The starting design is a 91-residue minibinder that rests two helices and the loop between them against a thermonuclease family protein from Burkholderiales.

Starting design: MKIKISKEDLEKILEAIFPGPAFEKVKEWLKGEGKEAAKETLEKLKNAKDVDEAMTVLFSFYNRIEDDIGFEDDDDYGFLKAEPALKAALR

Target: MTKKAWLLAFLLSSAAYGEPCLVVGLADGDTVTARCGPPGAYRQVKVRLAEIDAPEKKQPFGHRSRQALADLCFRRSARLRVVTSDRYGRAVARVECGGVDANAEMVRRGMAWAYTKYQTDSRLTQLEAQARARGAGLWADRSPQPPWEWRQKARRR

Co-folded model of the target and the binder:
């Protein structure tokens, strides 16, 4: 096999993330398990929704955030646009469920923060500002605790 | 075709989702605050037209259980056990 054949195989492997998937589980408002591939050759893919940060499951609002993502995605056809993989083997992706951009919709509904550290989609910050102004979801609370602060406190205790 | 899940079947599904000490808390909740939610869930399951719809009903109930009980530690195996358990309960 030449080096060019390997490059073609790699490109075909990248296209597999655009294949049809089914959301079969959710851990919280920014993490799902997708079952991808053709019948008889399914693979499970753990997916982290890129560029957002939802309350942790045990954090206040965590179950409501998870239910909101479930309303968008659970048992629905999904398409993944993978940005990267993380050190835990999760696909970090933009996720479209039933034609809806789930990452953006979670922020728009006030169910997750726009996570700006490595953000490539500035619309998410604008959607969060709009959700804050409407008092939507999380923003019905005047000072909801961000998940990164929750995680920091959980590590100390 | 209609999904036929008895109260006993639902409890087996819940035990698969919430094993061990977690299930003891779920059983106590089912006897009290969760009694009406369980009855509603069973009625919704009777009307589910397929497994996908039944799984959606079960996920809503699962999320309600976690909200009402408020588990403090990370002893949740997650909802991924629900589909195999549902399929095992269907005859």
């Amino acid at each position: 096999m030449t080096k060019k054949a390997w490059l073609l195989a790699f490109l075909l492997s990248s296209a597999a993330y655009g294949e049809p998937c089914l959301v079969v589980g959710l851990a919280d408002g920014d993490t799902v398990t997708a079952r991808c591939g053709p019948p008889g050759a399914y693979r499970q893919v753990k997916v982290r929704l890129a560029e957002i940060d939802a309350p942790e499951k045990k954090q206040p609002f965590g179950h409501r955030s998870r239910q909101a993502l479930a309303d968008l995605c659970f048992r629905r056809s999904a398409r993944l646009r993978v940005v990267t993989s993380d050190r835990y083997g999760r696909a970090v992706a933009r996720v479209e469920c039933g034609g809806v951009d789930a990452n953006a919709e979670m922020v728009r509904r006030g169910m997750a923060w726009a996570y700006t550290k490595y953000q490539t989609d500035s619309r998410l910050t604008q959607l969060e500002a709009q959700a804050r102004a409407r008092g939507a979801g999380l923003w019905a609370d005047r000072s909801p605790q961000p998940p990164w602060e929750w995680r920091q406190k959980a590590r100390r205790r | 075709m209609k999904i036929k899940i008895s109260k006993e079947d639902l409890e087996k599904i819940l035990e698969a989702i919430f094993p061990g000490p977690a299930f003891e808390k779920v059983k106590e909740w089912l006897k009290g605050e969760g009694k009406e939610a369980a009855k509603e869930t069973l009625e919704k399951l009777k009307n589910a037209k397929d497994v996908d719809e039944a799984m959606t009903v079960l996920f809503s109930f699962y999320n309600r259980i976690e909200d009402d009980i408020g588990f403090e530690d990370d002893d949740d195996y997650g909802f991924l056990k629900a589909e195999p358990a549902l399929k095992a309960a269907l005859r």

On binder helix 4, M55 and F59 meet a patch around target F74, while N63, E66 and D67 face target H63, R66 and Q67. The binder's acidic loop lies by target K57 and K58, and helix 5 reaches target V24, T33, F74 and R75. All structures and outcomes here are computed, not measured in a lab. Each candidate is compared with the incumbent, the best design so far.

Q: Binder D74, in the loop, grazes target K57 and K58. Is D74N a neutral change for binding?

A: Yes, it is predicted to be neutral, so the incumbent stays. N74 makes no lasting target contact, and the lost charge appears dispensable.

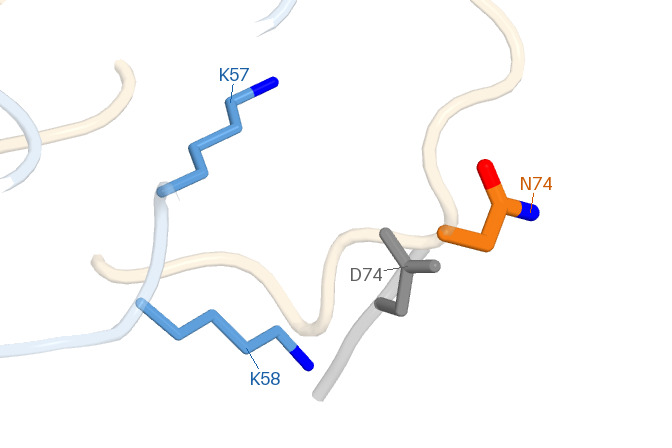
D74N near target K57 and K58, with the old side chain gray, the new one orange and target residues blue. These views use one predicted model apiece and draw its polar contacts as dashes; the text counts only contacts that most of the models share.

Q: I need a binder at least as good as the incumbent. Does M55D, replacing a helix 4 methionine that lies against target F74 and R75, clear that bar?

A: No, predicted binding falls far short. No reliable pose emerges, probably because aspartate is too short and polar to cover the aromatic ring.

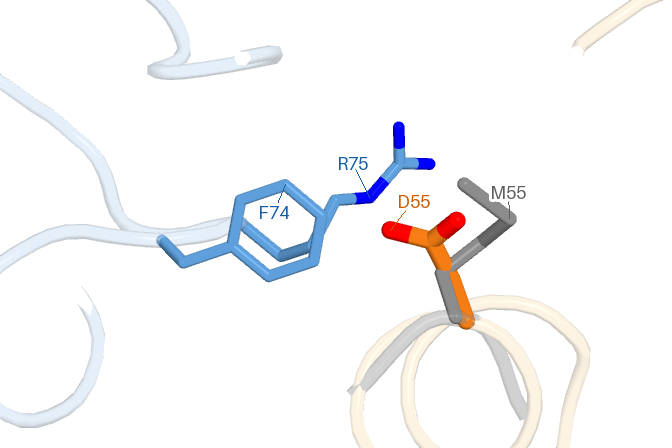
M55D laid onto the earlier design's pose, with target F74 and R75.

Q: Binder E83, on helix 5, forms a salt bridge with target R75. Give me a call on E83Q: keep, cut, or indifferent?

A: Cut; modelled binding worsens sharply, and the binder's placement becomes uncertain. Glutamine has similar size but no charge, which suggests that the charge matters.

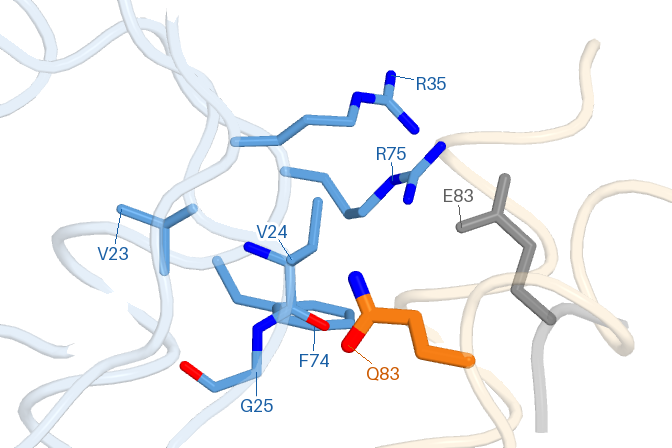
E83Q laid onto the earlier design's pose, with target residues including R35, F74 and R75.

Q: Is M55Y neutral, putting a ring where the binder's methionine meets target F74 and R75?

A: No, it is predicted to be detrimental and is dropped. The pose is unreliable, but a rigid tyrosine may fit less well than flexible methionine.

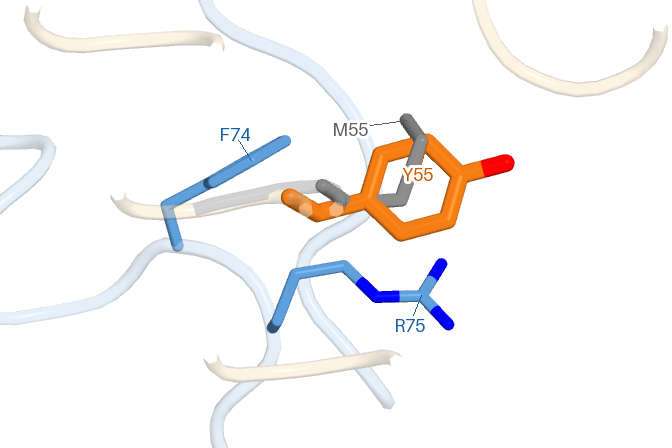
M55Y beside target F74 and R75.

Q: Binder F59, on helix 4, nestles among target L26, R66, A70 and F74. Does F59Y at least match the incumbent?

A: No, it falls far short in the prediction, with no dependable pose. The added hydroxyl probably suits this largely nonpolar pocket poorly.

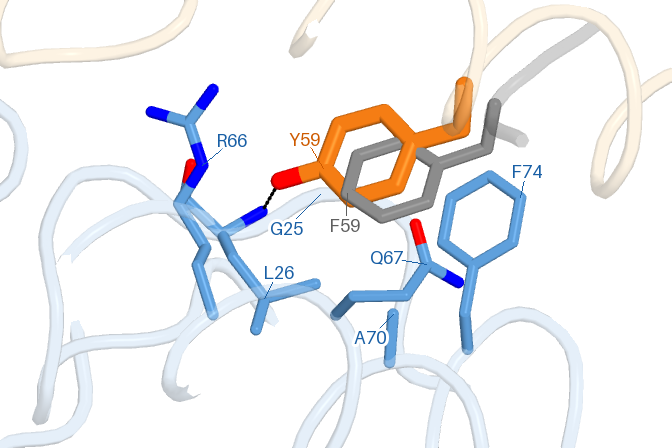
F59Y among target residues including L26, R66, A70 and F74.

Q: Binder S60, on helix 4, has no regular contact with the target. Is S60K a keep, a cut, or indifferent?

A: Keep; predicted binding improves, and this candidate becomes the incumbent. K60 brushes target Q67 and D71. Its reach and positive charge near the aspartate may help, though the contact is light.

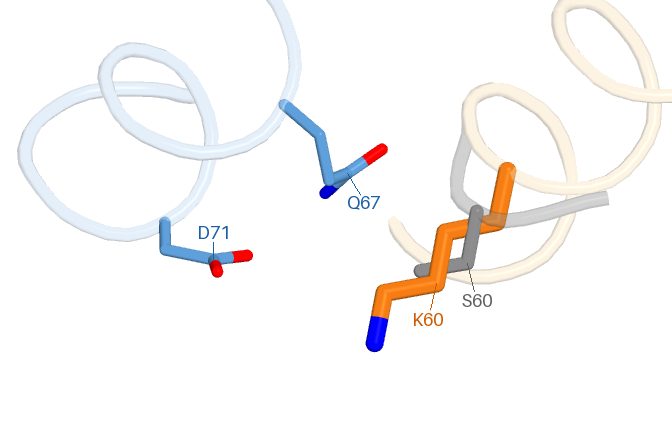
S60K with target Q67 and D71.

Q: With binder K60 in place, is F59Y neutral in the pocket of target L26, R66, A70 and F74?

A: No, it is again computed to be very detrimental, leaving no trustworthy pose. The neighbouring lysine apparently cannot offset the hydroxyl's cost.

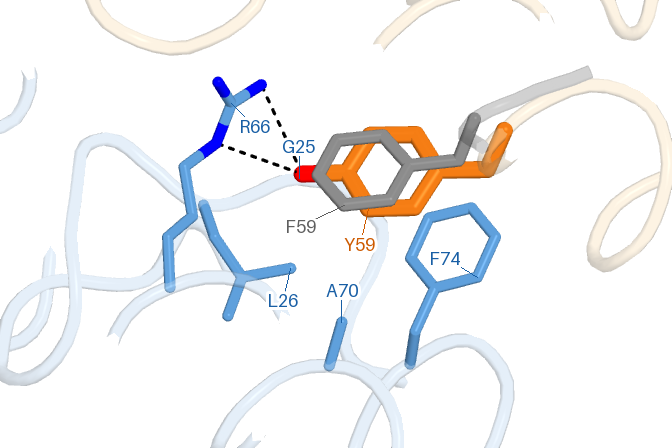
F59Y with target G25, L26, R66, A70 and F74.

Q: Binder L80, on helix 5, leans on V24 in a target strand. Does L80M meet the incumbent's standard?

A: No, expected binding falls short. M80 has no stable target contact, although binder N63 now touches target H63. Branched leucine probably fits against the valine better.

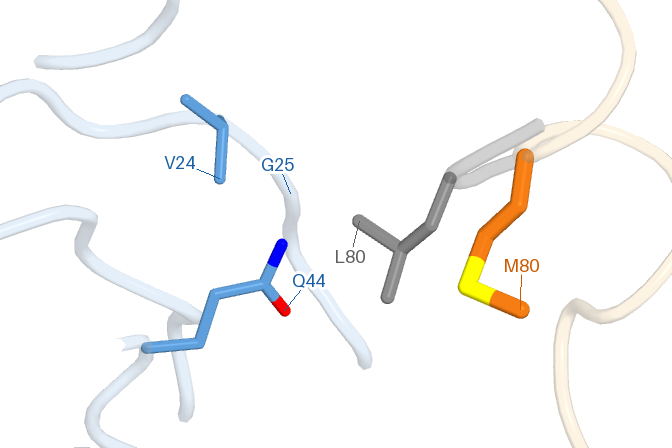
L80M near target V24, G25 and Q44.

Q: In the incumbent, binder D74 rests against target K58. What is the call on D74G?

A: Indifferent; predicted binding is flat, so D74 stays. Glycine only skims target K57. As with asparagine, the result suggests that this side chain contributes little.

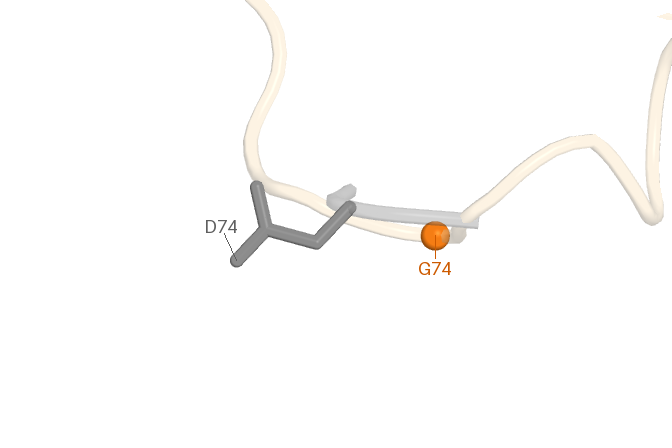
D74G, with the old binder laid onto the new pose and no target residue close enough to draw.

Q: Binder E83 now makes salt bridges with target R35 and R75. Is E83R neutral?

A: No, it is predicted to be highly detrimental. The binder finds no convincing placement, plausibly because its new positive charge repels the target's arginines.

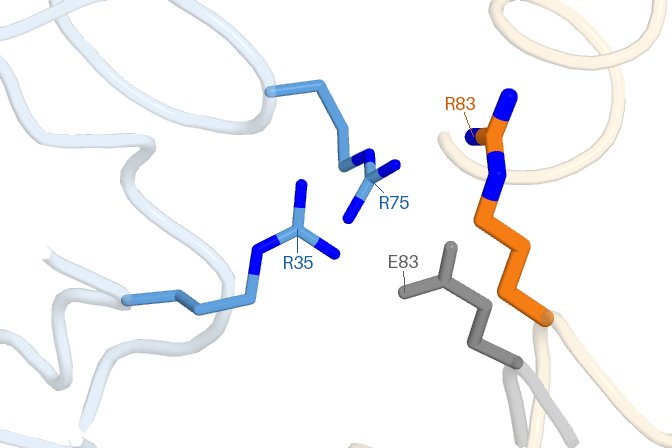
E83R with target R35 and R75.

Q: Binder N63, on helix 4, hydrogen-bonds to target R66 and Q67. Is N63S at least as good as the incumbent?

A: Yes, it far surpasses it in predicted binding and is carried forward with K60. S63 retains the bond to target R66. Binder E66 gains contact with target K57, and binder D75 gains a backbone hydrogen bond to that lysine, while binder D67 loses its bond to target H63. The smaller side chain may let helix and loop settle more favorably.

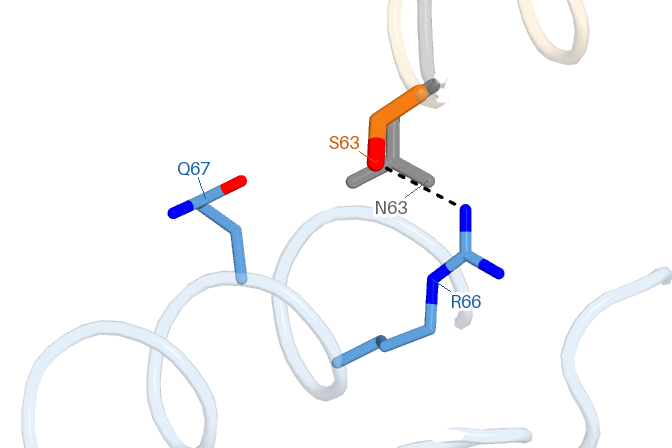
N63S beside target R66 and Q67.

Q: Binder F79, on helix 5, sits against target F74. Keep, cut, or indifferent on F79W?

A: Indifferent; computed binding is about level, and F79 remains. Tryptophan preserves that contact and adds a hydrogen bond to the backbone of target V24. The contacts do not explain why this brings no gain.

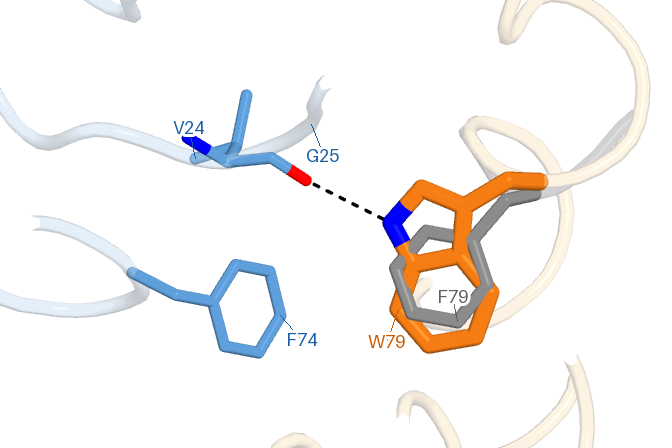
F79W with target V24, G25 and F74.

Q: Binder T56, on helix 4, only just reaches target F74 and R75. Is T56Y neutral?

A: No, it is modelled as detrimental and is discarded. Y56 presses on target F74 and hydrogen-bonds to target Q67 and D71, while binder D75's backbone bond moves from target K57 to K46. Accommodating the ring may cost more than its contacts return.

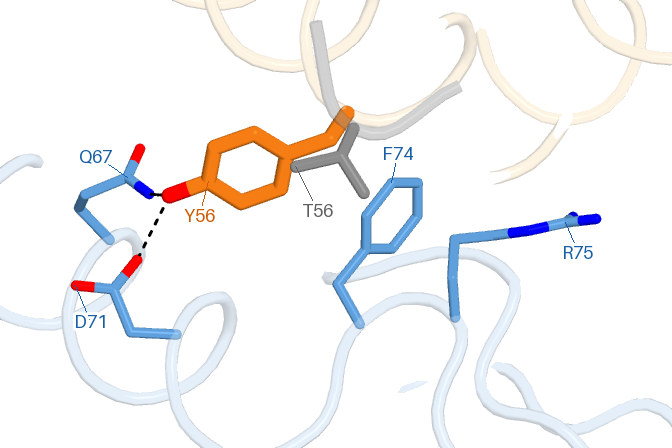
T56Y among target Q67, D71, F74 and R75.

Q: With binder S63 present, does E83R clear the bar, replacing the glutamate paired with target R35 and R75?

A: No, predicted binding again falls far short, and the pose is unresolved. Together with the glutamine result, this points to a need for negative charge.

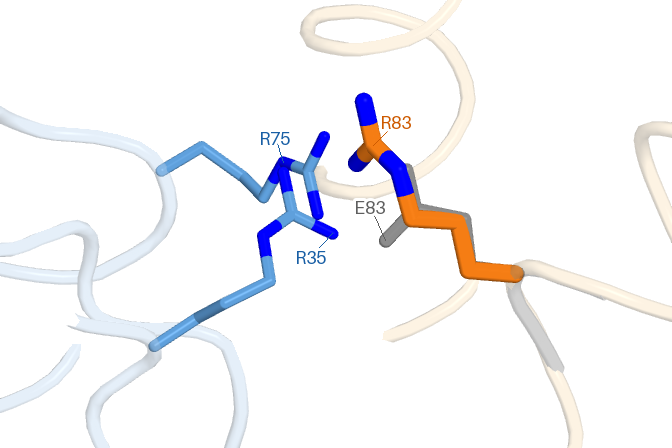
E83R laid onto the earlier design's pose, with target R35 and R75.

Q: Binder D67, on helix 4, lies against target H63. What is your call on D67Q?

A: Keep; modelled binding improves, giving a new incumbent. The glutamine stays against target H63, and binder E72 now touches and hydrogen-bonds to that histidine. Removing a nearby negative charge may let the glutamate approach.

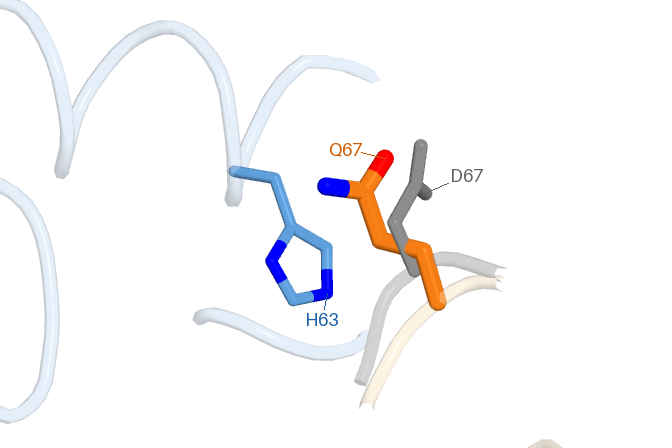
D67Q beside target H63.

Q: Binder F59 still sits among target L26, R66, A70 and F74. Is F59Y neutral in this incumbent?

A: No, it is predicted to be severely detrimental. This time Y59 is placed against target L26, A70 and F74 and hydrogen-bonds to target R66. However, binder Y62 loses its bond to that arginine, binder E72 its bond to target H63, and binder K60 its contact with target Q67. Making room for the hydroxyl seems to disturb the surrounding interface.

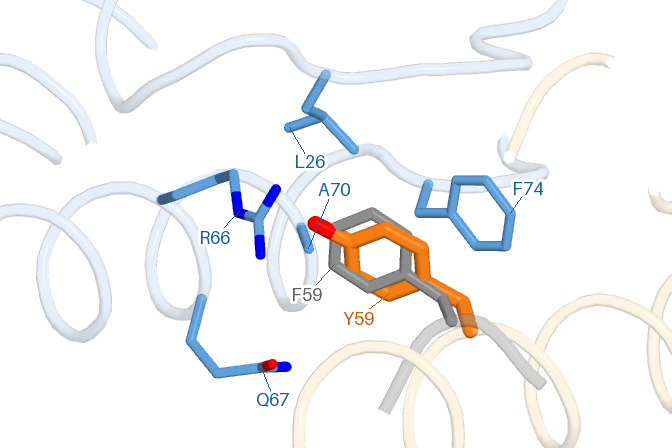
F59Y with target L26, R66, Q67, A70 and F74.

The best design overall is S60K/N63S/D67Q, with a confidently modelled interface and far better predicted binding than the start.

Final design: MKIKISKEDLEKILEAIFPGPAFEKVKEWLKGEGKEAAKETLEKLKNAKDVDEAMTVLFKFYSRIEQDIGFEDDDDYGFLKAEPALKAALR

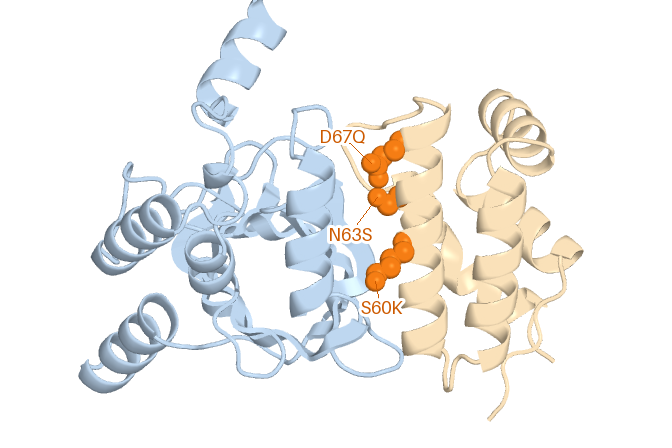
The whole final complex, with the target pale blue, the binder pale orange and side chains that differ from the start as orange spheres.

The predictions favor a binder that covers the patch around target F74 with well-fitted nonpolar side chains: methionine at binder position 55, phenylalanine at 59, and phenylalanine or tryptophan at 79. They also favor binder L80 against target V24, and negatively charged binder E83 facing target R35 and R75.

Along the target's helix, the preferred binder residues are lysine at 60, a small serine at 63 and neutral glutamine at 67. Binder D52, E66 and D76 form modelled salt bridges with basic target residues, but no candidate tests their importance. Binder position 74 tolerates asparagine or glycine.

The predictions argue most strongly against aspartate at binder position 55, tyrosine at 59, and removing or reversing the charge at 83. Tyrosine at 55 or 56 and methionine at 80 are also disfavored. An added hydrogen bond does not by itself improve predicted binding, so each change is best judged by its effect on the whole interface.